Researcher: The target is a glutaredoxin family protein from Glutamicibacter: MSKLVTLYTKPGSCGQCTSTRRSLDGAKIPYQEIVVNPSDKQSIDELKLIAKKLGEPETMPYVMVLDLDTEDTDGWFGYRPDKIDALELEIAGMPGGQE

The starting binder is an antibody Fv: VH: EVQLVESGGGLVQPGGSLRLSCAASGFTFSFYIMNWVRQAPGKGLEWVGEIDSDPYYITTHYAESVKGRFTISRDDSKNSLYLQMNSLKTEDTAVYYCAREDRYEEDGNIYDLGLDPWGQGTTVTVSS VL: DIVMTQTPLSLSVTPGQPASISCKSSQSLDEFEGSKDLNWVLQKPGQSPQRLIYEISNRASGVPDRFSGSGSGTDFTLKISRVEAEDVGVYYCMQTFSVKTFGQGTKLEIK

What does the site look like?

Modeller: It includes the target's K10 to C14 loop, the helix running on to D25, and patches around P38, I44, E58 and Y79. HC and LC mark the binder's heavy and light chains, each numbered sequentially. Every structure and effect on binding here is a computational prediction, not a measurement.

Researcher: Does HC Y57->N with LC F32->H leave the target bound more firmly than the start does?

Modeller: No, less firmly, by prediction, so the start remains the parent sequence. These positions lie in CDR-H2 and CDR-L1, but neither design docks reliably enough for contacts to explain the drop.

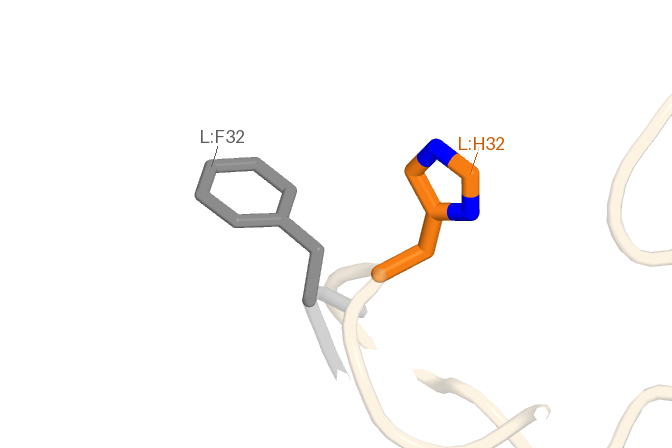
LC F32->H, with the old binder laid onto the new pose, shows the old side chain gray and the new orange, with no target residue (blue elsewhere) near enough to draw. Here and below, any dashes link polar atoms that lie close in one sampled model; some don't hold up in repeat predictions, and the text doesn't count them.

Researcher: How do LC E31->V and LC F97->L affect recognition?

Modeller: Predicted recognition improves greatly, and this design becomes the parent sequence. A defined pose emerges: in CDR-L1, LC V31 rests against target I44 while its backbone hydrogen-bonds to target K48. In CDR-L3, LC L97 meets target P38 and bonds through its backbone to target K10. Modest aliphatic side chains plausibly suit these nonpolar spots, though neither mutation can be credited alone.

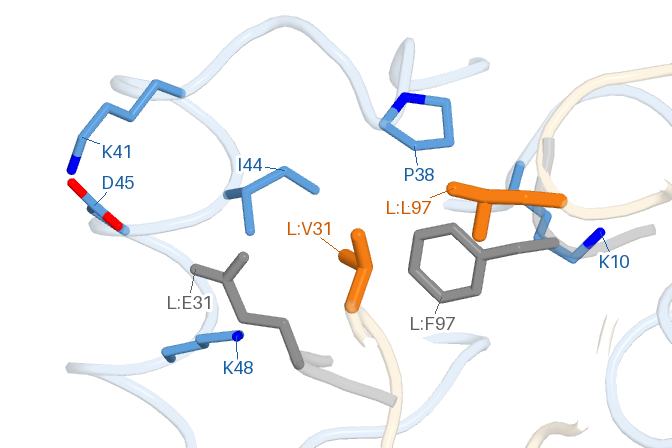
LC E31->V and LC F97->L appear with target K10, P38, I44 and K48.

Researcher: Rate LC T96->E with LC L97->W as a modification to binding.

Modeller: Very harmful, the prediction says. Both CDR-L3 positions gain backbone bonds to the target's G12 and S13 turn, and the tryptophan spreads over target K10, P11 and P38. However, HC D52 loses its salt bridge to target R21, and HC Y56 leaves target D25. The added bulk may tip the heavy chain away from the helix.

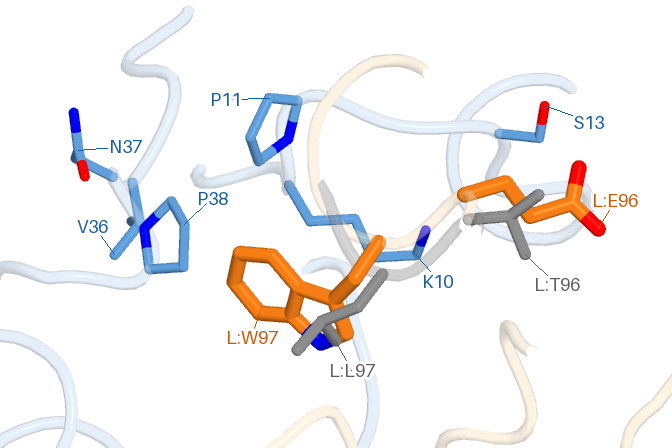
LC T96->E and LC L97->W appear with target K10, P11, S13 and P38.

Researcher: Predict the consequence of HC Y57->T for target engagement.

Modeller: Probably no change in modelled engagement, so the parent sequence stays. The tyrosine only grazes target Y31 and threonine makes no lasting contact, suggesting there is little to lose.

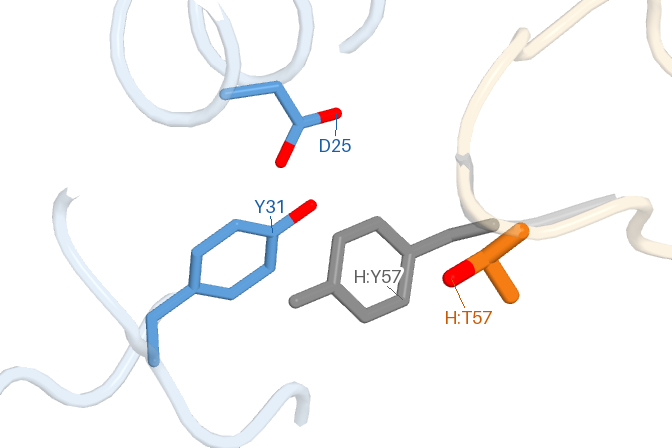
HC Y57->T is shown near target D25 and Y31.

Researcher: Is HC E50->L with LC L97->E bad news for binding?

Modeller: Yes, it is predicted to be very bad news. Either residue at HC 50, in CDR-H2, merely brushes target G12. LC E97 stays against target P38 and adds a salt bridge to target K10, but hydrogen bonds from LC Q27 to target S39 and LC V99 to target P11 disappear. Pairing with the lysine may pull the light chain out of register.

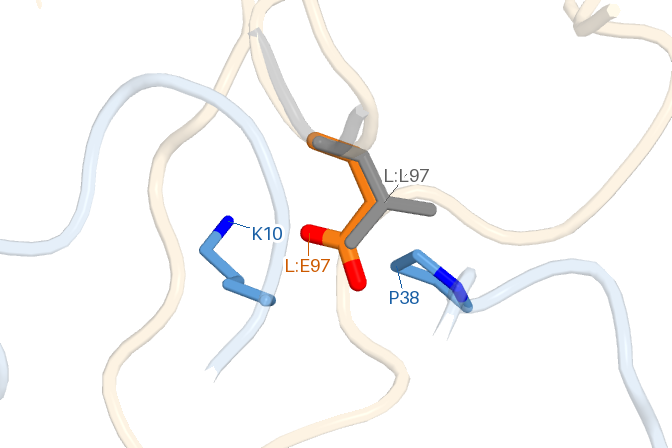
LC L97->E is shown with target K10 and P38.

Researcher: Would HC Y57->V with HC N109->Y hold the target more firmly than the parent sequence?

Modeller: No, the computed hold is weaker. HC 57 remains peripheral, skimming target D25. In CDR-H3, HC N109 lies against target Y79, whereas tyrosine finds no stable partner, and HC G108 loses its backbone bond to target S19. That loop appears to shift, although the mutations' effects cannot be separated.

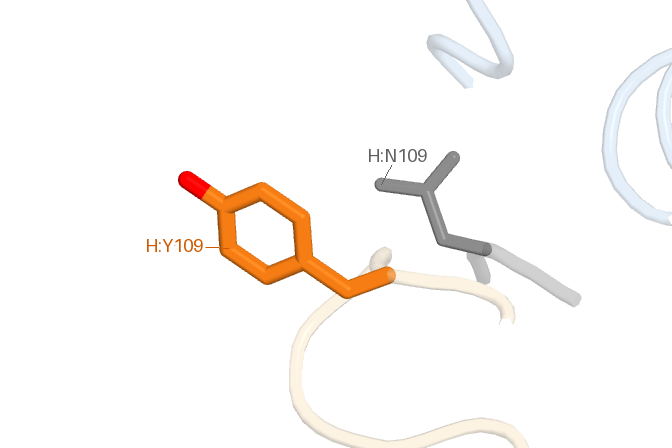
HC N109->Y is shown with the old binder laid onto the new pose and no target residue close enough to draw.

Researcher: What does HC Y57->I do to recognition?

Modeller: Predicted recognition looks essentially the same, and the parent sequence is kept. Isoleucine grazes target Y31 just as tyrosine does, consistent with a position at the rim.

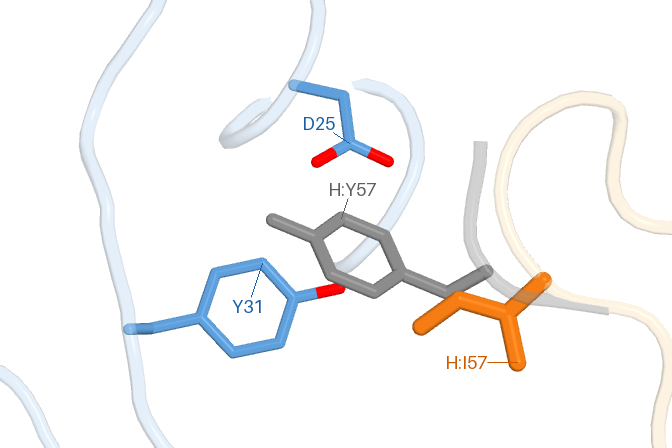
HC Y57->I is shown near target D25 and Y31.

Researcher: How would you rate HC S53->Q with HC R103->N?

Modeller: Most likely harmful to predicted binding. HC 53, in CDR-H2, gives up a faint contact with target T18. Replacing HC R103, in CDR-H3, removes a positive charge beside target R22, but also a hydrogen bond to target T18. HC G108, N109 and I110 lose contacts too, which may outweigh the new bonds other heavy-chain residues make to target R22.

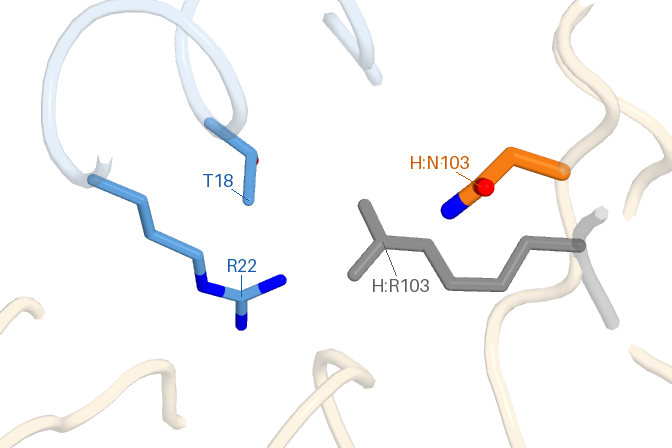
HC R103->N appears with target T18 and R22.

Researcher: What follows for engagement from HC N109->V with LC E33->S?

Modeller: Much weaker engagement is expected. Valine loses the asparagine's contact with target Y79, and HC G108 again lets go of target S19. Serine keeps the backbone pairing with target E58, but lacks glutamate's side-chain bond to that backbone and its contact with target P57. Either mutation could be responsible.

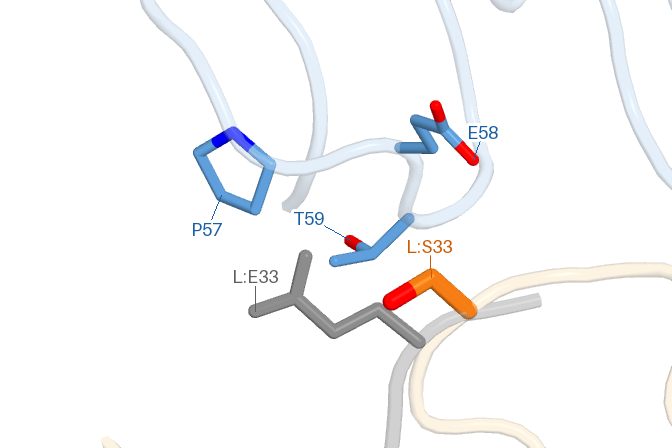
LC E33->S appears with target P57, E58 and T59.

Researcher: Are LC F32->M and LC E33->Y bad news for binding?

Modeller: Yes, the modelled loss is large. LC F32 nestles among target K10, P38, I44, T59 and M60. Methionine reaches target E58 and F77 but abandons K10, P38 and M60, so the ring may fill this hollow better. The tyrosine could also contribute, since it loses target P57 and the side-chain bond to target E58.

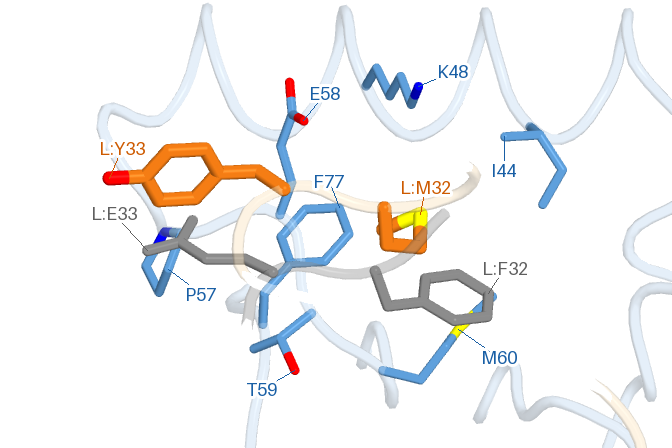
LC F32->M and LC E33->Y appear with target I44, P57, E58, T59, M60 and F77.

Researcher: Do HC D54->T and HC D112->L leave the target bound more firmly?

Modeller: Yes, more firmly in the prediction, and both enter the parent sequence. In CDR-H2, threonine removes a negative charge near target D25. In CDR-H3, HC D112 touches target S13 and bonds to the backbone of target G15, while leucine trades that bond for packing along target S13, C14 and G15. Less repulsion, better nonpolar coverage or both could explain the gain.

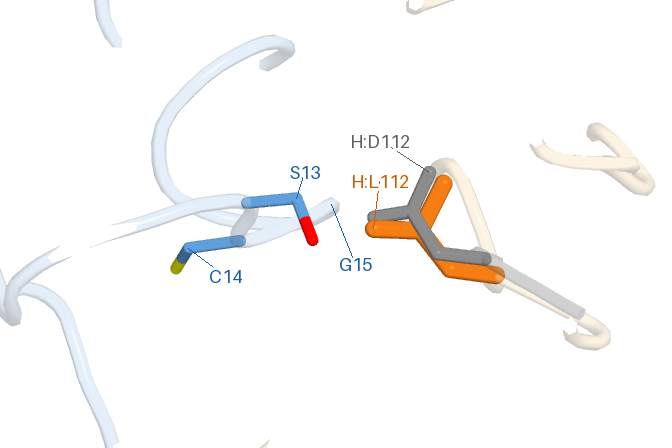
HC D112->L is shown with target S13, C14 and G15.

Researcher: How does HC I33->V affect recognition?

Modeller: Computed recognition improves, making this design the parent sequence. Both versions of this CDR-H1 residue sit against target S13, so the contacts do not explain the gain. The smaller side chain may simply fit more easily.

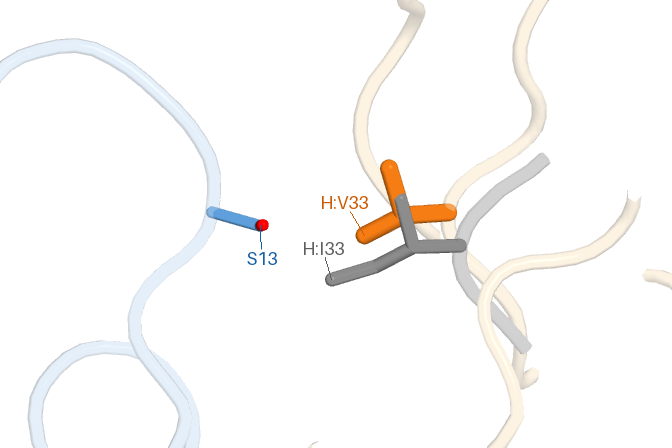
HC I33->V is shown with target S13.

Researcher: Rate HC F31->D together with LC E33->Q.

Modeller: Neutral, most likely, for predicted binding, so neither is carried forward. HC 31, in CDR-H1, has no persistent contact either way. Glutamine retains glutamate's contact with target P57 and its bonds to target E58, though a backbone bond to target T59 goes. Reach and hydrogen bonding seem to matter more here than charge.

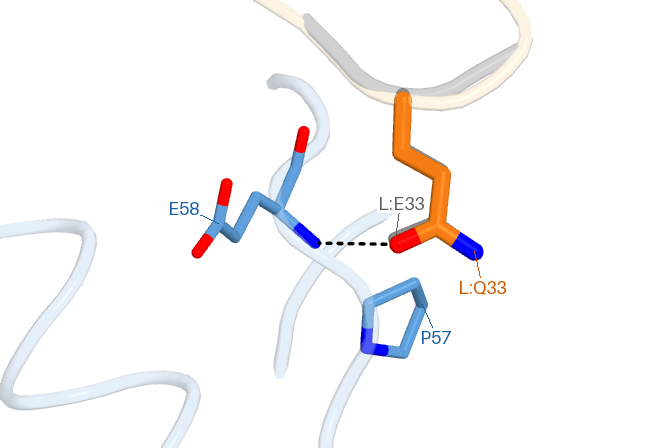
LC E33->Q appears with target P57 and E58.

Researcher: Predict what HC I110->D does to engagement.

Modeller: Expect much weaker engagement. This CDR-H3 isoleucine covers target G15 and T18, with its backbone bonded to target S19. Aspartate bonds to that serine through its side chain instead and leaves target T18, while HC E105 loses its salt bridge to target R22. A charge is probably costly to bury against this helix face.

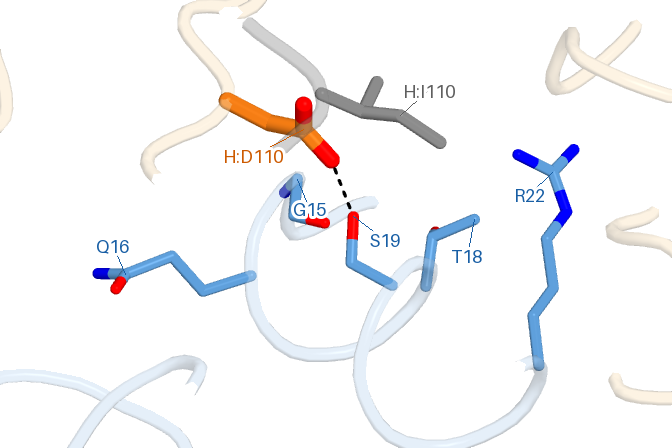
HC I110->D appears with target G15, T18, S19 and R22.

Researcher: Is HC N109->V with HC I110->L bad news for binding?

Modeller: Yes, very bad news, as modelled. Valine again misses target Y79, and leucine keeps target G15 but loses target T18 and S19. HC Y56 also parts from target R21 and R22. Being hydrophobic may not be enough at HC 110, though the valine could account for the drop.

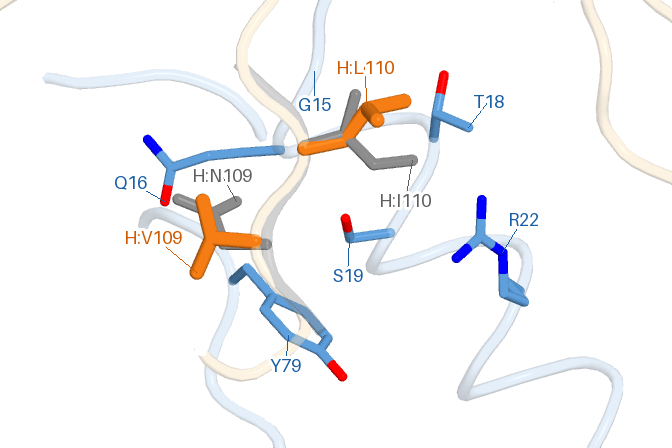
HC N109->V and HC I110->L appear with target G15, T18, S19, R22 and Y79.

Researcher: Which design ranks best overall?

Modeller: The one combining LC E31->V, LC F97->L, HC D54->T, HC D112->L and HC I33->V. Its predicted binding is far better than the start's, and its interface is confidently modelled: VH: EVQLVESGGGLVQPGGSLRLSCAASGFTFSFYVMNWVRQAPGKGLEWVGEIDSTPYYITTHYAESVKGRFTISRDDSKNSLYLQMNSLKTEDTAVYYCAREDRYEEDGNIYLLGLDPWGQGTTVTVSS VL: DIVMTQTPLSLSVTPGQPASISCKSSQSLDVFEGSKDLNWVLQKPGQSPQRLIYEISNRASGVPDRFSGSGSGTDFTLKISRVEAEDVGVYYCMQTLSVKTFGQGTKLEIK

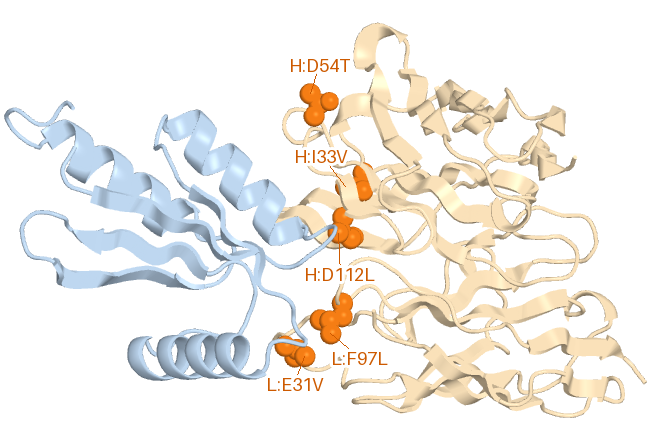
The final complex shows the target pale blue and the binder pale orange, with side chains that differ from the start as orange spheres.

Researcher: What does this target want from a binder?

Modeller: On the light chain, the predictions favor aliphatic LC V31 and L97 against target I44 and P38, aromatic LC F32 in the hollow beside them, and a long polar side chain at LC 33 for target E58. The CDR-L3 backbone holds target K10 and P11.

On the heavy chain, they favor small HC V33 and nonpolar HC L112 around target S13, HC I110 on the helix, and HC N109 beside target Y79. Acidic HC D52 and E105 pair with target R21 and R22, while neutral HC T54 avoids repelling target D25. HC 57 tolerates threonine or isoleucine.

Most directly, they argue against aspartate at HC 110. Paired mutations also caution against bulk or charge at LC 96 and 97, and against replacing LC F32 or HC N109. Throughout, they favor keeping both chains seated over adding a local bond at the expense of contacts elsewhere.